Client: How does a nanobody grip a site where charged and polar groups sit among exposed hydrophobic side chains? My target is an RNA-binding protein from Eubacteriales, possibly just one domain of it.

Target sequence: MSFQRGCVVRSTAGRDKGRLLAVTAVTSNGVEVCDGKERKLLRPKIKNPKHLEPTSLRVTQEELAFDSRLRRALRRLEDETASL

Starting nanobody: QVQLVESGGGLVQAGGSLRLSCAASGSTSPMDVVGWYRQAPGKQREVVATSEIGYSPIYADSVKGRFTISRDNDKNTVDLQMNNLKPEDTADYYCRAYIEVGPGIGDLYWGQGTQVTVSS

The predicted pose of the binder on its target:
């Protein structure tokens, strides 16, 4: 199982535990994640992949380009998973 | 050691055009995800245009129809054609690229920037 850009993951550790995050890059230092709110696209968080739970959810390339669109996309996905 | 070098900035009158270029040296790998960003004095850096291999380019609303991002895979460069320039486009322009360094793993690089000034 490998992470890739555009995947949505759930944090399993740290201050963002339980939050959905979008993978923006997989780097030699870890998985770069953003939410367009606390972790903006130009100031992402590098997380250990062991602290990320993959999901089947994805965001679009346009949502990965703009903080406001990413934030709205992740809010929508949170709402959709909570209604199940 | 990979370096991104921007070029093509300068002074231009409103309504004019400039072409910016971003060249990756020190790597034969393509720029998988590359974008142009800008920062005006006193403002935060913002996205202008992005290109990801396999996908159509994405533009900020403020530049749609005026700016075009394009690639030259043979030269490993990414250009930004800027037409109908406005004083509001005045900023330092930076390129940023994700370049693969191993299977499924890449690193992110920023250029040092090129200044664009649009006079009225």
């Amino acid at each position: 199982m490998s992470f890739q850009r555009g995947c949505v993951v759930r944090s399993t550790a740290g201050r963002d535990k339980g939050r959905l995050l979008a993978v923006t890059a997989v780097t030699s230092n870890g998985v770069e994640v953003c939410d367009g709110k606390e972790r903006k696209l130009l100031r992402p968080k590098i997380k250990n992949p062991k602290h990320l739970e993959p999901t089947s959810l994805r965001v679009t390339q346009e949502e990965l380009a703009f903080d406001s669109r990413l934030r709205r996309a992740l809010r929508r996905l949170e709402d959709e998973t909570a209604s199940l | 050691q990979v370096q991104l070098v921007e070029s093509g900035g300068g002074l231009v009158q409103a309504g004019g055009s400039l072409r910016l270029s971003c060249a990756a040296s020190g790597s034969t790998s393509p720029m998988d995800v590359v974008g142009w960003y800008r920062q005006a004095p006193g403002k935060q850096r913002e996205v202008v245009a992005t290109s990801e291999i396999g996908y159509s380019p994405i533009y900020a609303d403020s530049v749609k129809g005026r700016f075009t991002i394009s690639r030259d895979n043979d030269k490993n460069t990414v250009d930004l054609q800027m037409n109908n320039l406005k004083p509001e486009d005045t900023a330092d322009y930076y390129c940023r690229a994700y370049i693969e360094v191993g299977p499924g793993i890449g690193d992110l690089y920023w250029g040092q920037g090129t200044q664009v000034t649009v006079s009225s």

Consultant: It has to cover the hydrophobic patches while giving polar groups partners in exchange for the water they lose. Every structure and binding effect here is computed, not observed. Numbering runs sequentially along each chain, not by an antibody scheme, and the parent is the best design so far.

Client: What does V to A at position 33, in CDR1, do?

Consultant: The variant ranks far worse than the parent. V33 rests against target R5, which alanine hardly reaches. The lost methyl groups probably help cover the arginine's side chain.

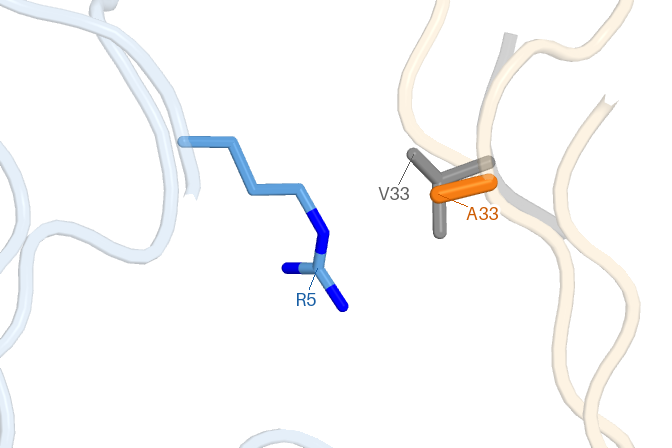
V to A at position 33 beside target R5, with the old side chain gray, the new one orange and the target blue. Only one of the repeated predictions is pictured each time, with dashes for its possible hydrogen bonds; the text counts only contacts that most of the models share.

Client: And R to M at position 96, in CDR3?

Consultant: It is predicted to impair binding severely. R96 forms a salt bridge with target E32, whereas methionine finds no lasting contact. A long side chain without the charge appears insufficient.

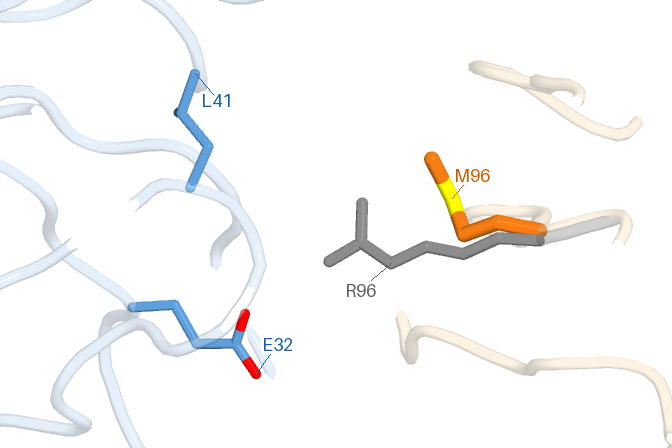
R to M at position 96, with target E32 and L41.

Client: What about I to H at position 58, in CDR2?

Consultant: That scores below the parent. I58 nestles against target Q61, E62, A65 and F66. With histidine, those contacts go and the nanobody sits differently, suggesting that a polar ring fits this patch poorly.

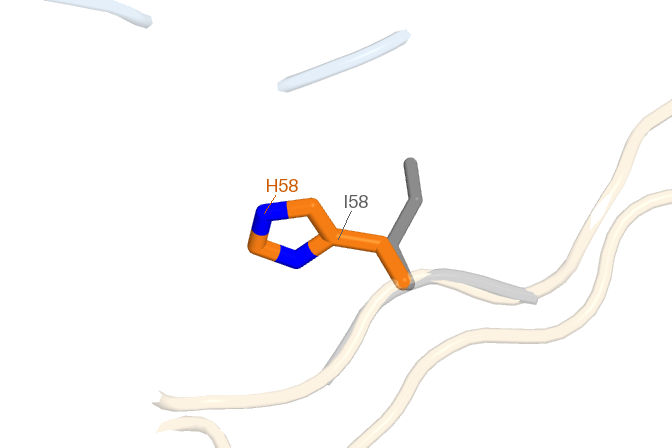
I to H at position 58, with the old binder laid onto the new pose.

Client: How does D to E at position 107, in CDR3, fare?

Consultant: It ranks level with the parent. D107 hydrogen-bonds to both the side chain and backbone of target S28. Glutamate loses the backbone bond but keeps the other, which seems to suffice.

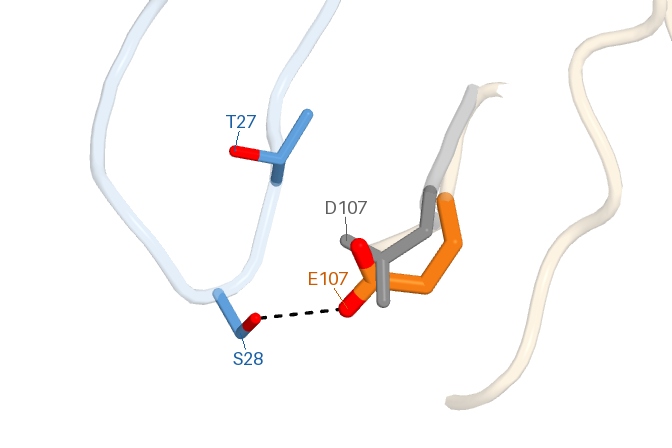
D to E at position 107, with target T27 and S28.

Client: Take Y to D at position 55, in CDR2.

Consultant: Expect a much weaker binder. Y55 lies against target Q61, while the variant has no reliable placement. An extra acid near binder E52 and target E62 may be unfavorable, though the model cannot show that.

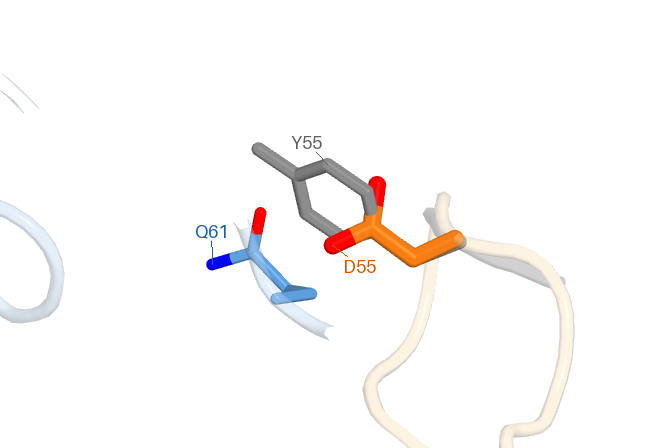
Y to D at position 55 near target Q61, with the variant laid onto the parent's pose.

Client: What happens with R to D at position 96?

Consultant: It scores far below the parent. The partner of target E32 becomes a like charge, and the predicted docking is uncertain. Together with the methionine result, this suggests that the positive charge matters.

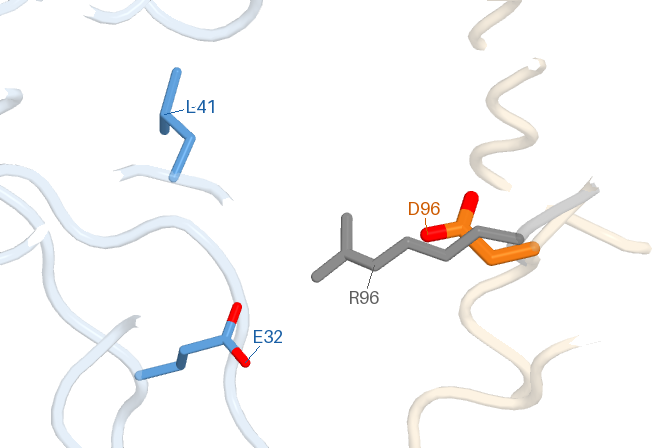
R to D at position 96 near target E32 and L41, with the variant laid onto the parent's pose.

Client: And D to I at position 107?

Consultant: This mutation is predicted to be very harmful. Isoleucine's side chain cannot hydrogen-bond to target S28, and no trustworthy arrangement emerges. Since glutamate is tolerated, the position probably needs a polar acceptor more than an exact length.

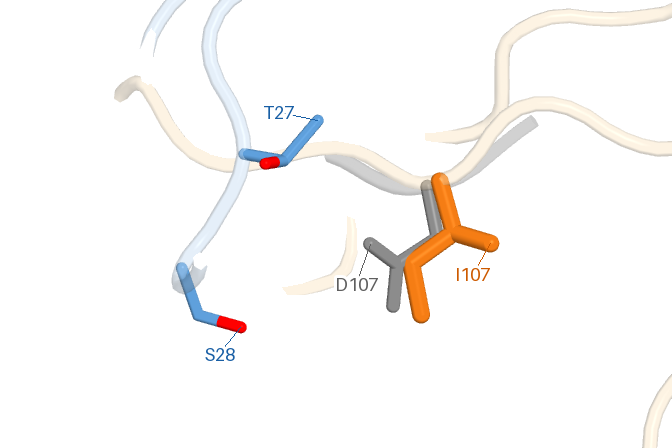
D to I at position 107, with target T27 and S28.

Client: How about I to V at position 58?

Consultant: The variant ranks worse. Valine is just one carbon smaller, yet it keeps no consistent hold on the patch around target A65 and F66. Reach evidently counts along with hydrophobicity.

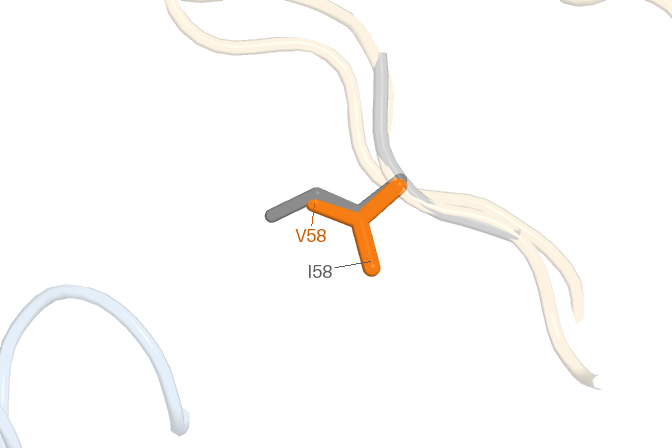
I to V at position 58, with the old binder laid onto the new pose.

Client: What does L to R at position 108, in CDR3, do?

Consultant: It is predicted to improve binding, and this variant becomes the parent. Leucine only grazes target A25, T27 and E32. Arginine lies along E32, forms a salt bridge with it and hydrogen-bonds to the backbone of target T24. Binder R96 also gains a bond to the target's L41 backbone and contact with L42. These gains apparently outweigh bringing a positive charge near target R5 and losing binder D107's bond to the S28 backbone.

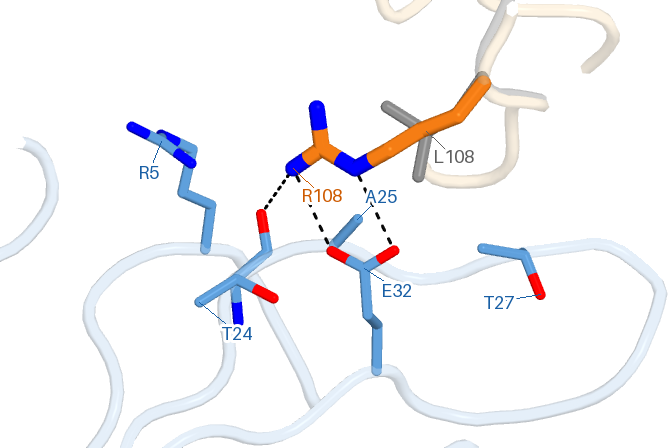
L to R at position 108, with target R5, T24, A25, T27 and E32.

Client: On that parent, what about Y to D at position 55?

Consultant: Again it ranks far worse. Aspartate does touch target Q61, as tyrosine does. Binder R96 loses target L41 and L42, and binder R108 no longer leans on E32, although binder E52 settles against R5 and binder D107 regains its S28 backbone bond. The acid may unsettle the wider interface.

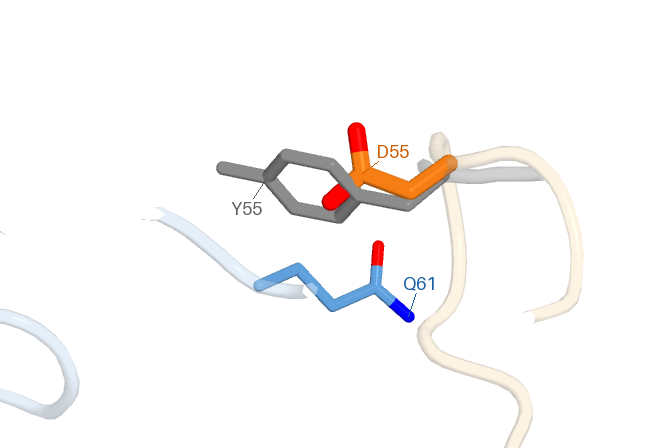
Y to D at position 55 on the R108 parent, with target Q61.

Client: And Y to M at position 59, in CDR2?

Consultant: That is predicted to be harmless, with no clear gain. Both side chains merely brush target F66, so there seems little to lose.

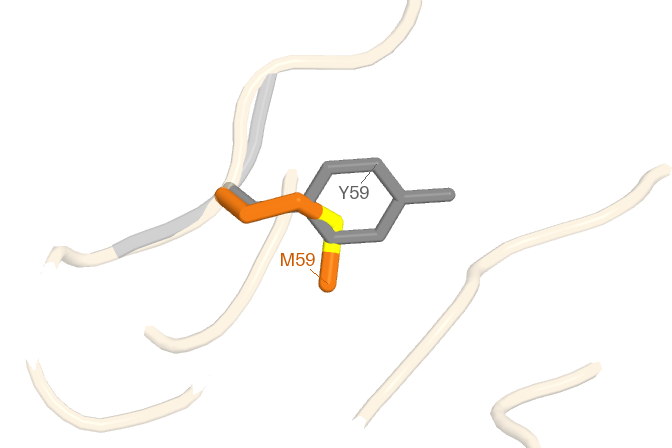
Y to M at position 59.

Client: What about G to L at position 106, in CDR3?

Consultant: It scores above the parent and is carried forward alongside R108. Leucine keeps glycine's backbone-to-backbone hydrogen bond with target V26. Binder Y98 gives up its own bond to V26 and instead rests on and hydrogen-bonds to target E32, while binder D107 recovers the S28 backbone. The salt bridge from binder D61 to target R69 goes, as does binder R96's contact with L42. Leucine adds no clear contact itself, so it may work by restricting the loop's shape.

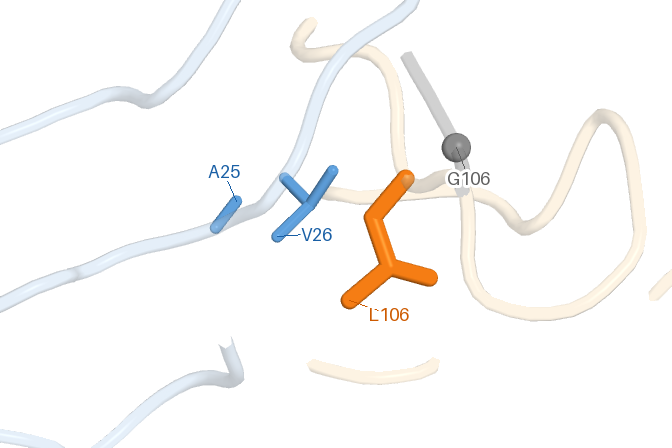
G to L at position 106, with target A25 and V26.

Client: How does S to G at position 56, in CDR2, compare?

Consultant: It ranks about the same. Serine scarcely meets target Q61, while glycine's backbone hydrogen-bonds to it. The contacts do not explain why that brings no gain.

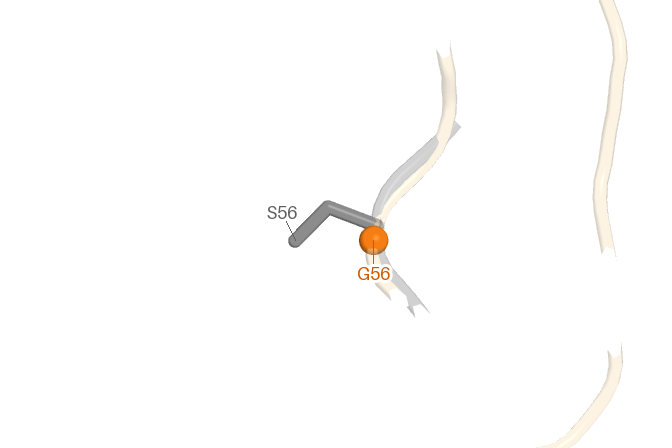
S to G at position 56.

Client: And Y to K at position 55?

Consultant: Expect a binder of similar strength. Lysine lies against target Q61 in tyrosine's place, and the backbone of binder S56 gains a bond to Q61. The aromatic ring appears dispensable in this parent.

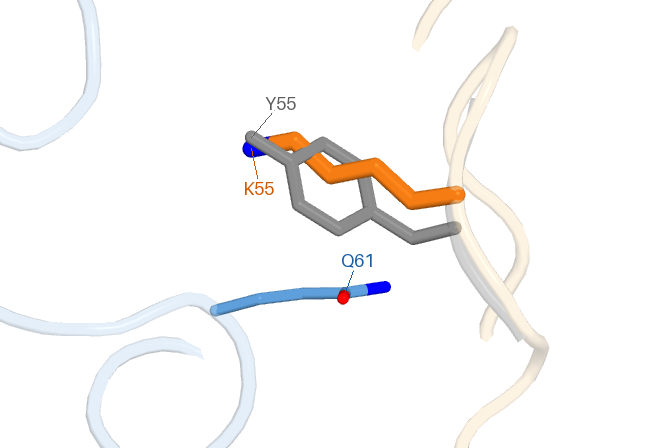
Y to K at position 55, with target Q61.

Client: What does Y to N at position 59 do?

Consultant: It scores on a par with the parent. Asparagine, like tyrosine and methionine, only skims target F66, consistent with a position that contributes little.

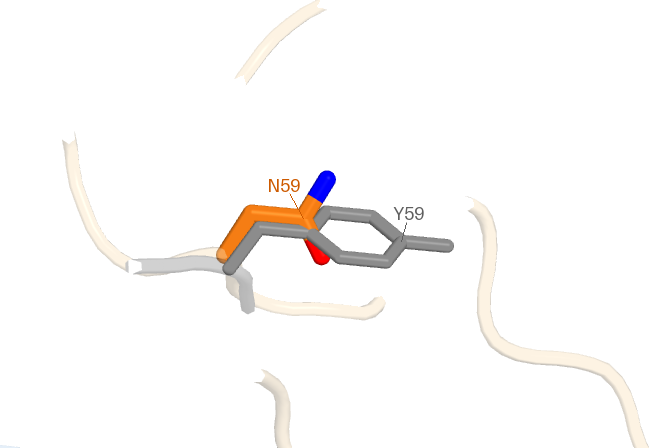
Y to N at position 59.

Client: Take G to Y at position 104, in CDR3.

Consultant: The mutation is predicted to be neutral. Either residue makes only glancing contact with target V26, so the ring seems to find room but no partner.

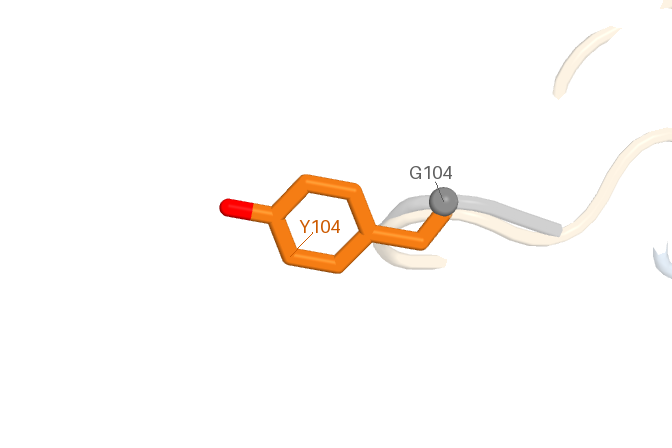
G to Y at position 104.

Client: And Y to Q at position 55?

Consultant: The ranking is essentially unchanged. Glutamine keeps the contact with target Q61, and binder S56 again bonds to Q61 through its backbone. Tolerance of lysine and glutamine points to aspartate's negative charge or short reach as its problem, although the parents differ.

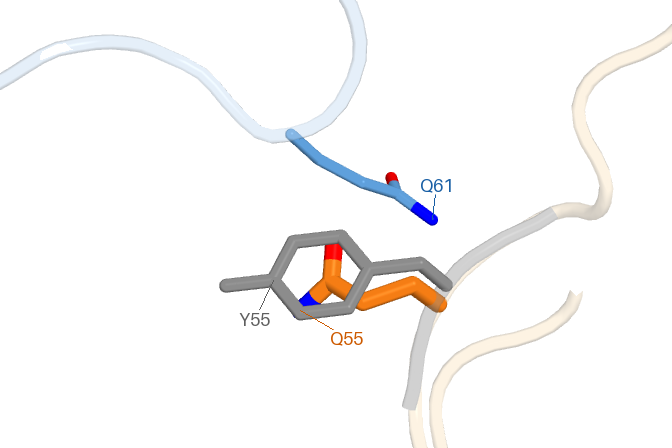
Y to Q at position 55, with target Q61.

Client: Which design comes out best overall?

Consultant: The one combining L to R at position 108 with G to L at position 106. It ranks far better than the start, and its interface is predicted with confidence.

Final nanobody: QVQLVESGGGLVQAGGSLRLSCAASGSTSPMDVVGWYRQAPGKQREVVATSEIGYSPIYADSVKGRFTISRDNDKNTVDLQMNNLKPEDTADYYCRAYIEVGPGILDRYWGQGTQVTVSS

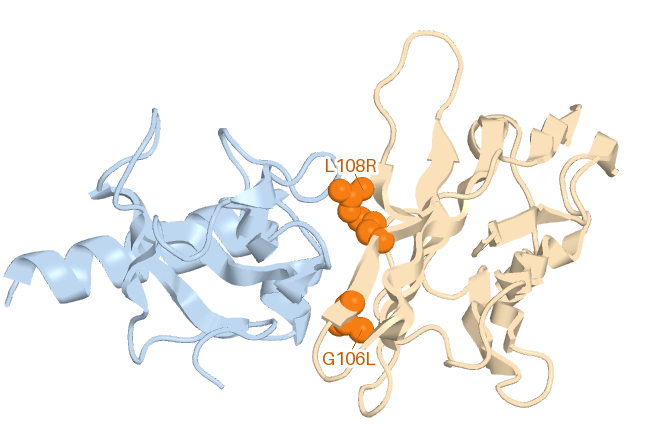
The whole final complex, with the target pale blue, the binder pale orange and the side chains that differ from the start as orange spheres.

Client: So what does this target want from a binder?

Consultant: The predictions favor positive charge around target E32. Binder R108 supplies the salt bridge in the final model, supported by Y98, while R96 bonds to the target's L41 backbone. They also favor leucine over glycine at binder position 106, whose backbone pairs with target V26, and an acid at 107 for target S28.

For nonpolar contact, they favor binder V33 against target R5, which also pairs with binder E52, and binder I58 against the patch around A65 and F66. Framework Y37, R45 and W110 cover target L42, and V47 covers F66, though no variant tests these.

Binder positions 56, 59 and 104 look tolerant, and 55 accepts tyrosine, lysine or glutamine. The predictions argue against aspartate at 55, shrinking 33 or 58, histidine at 58, removing or reversing the charge at 96, and a hydrophobic side chain at 107.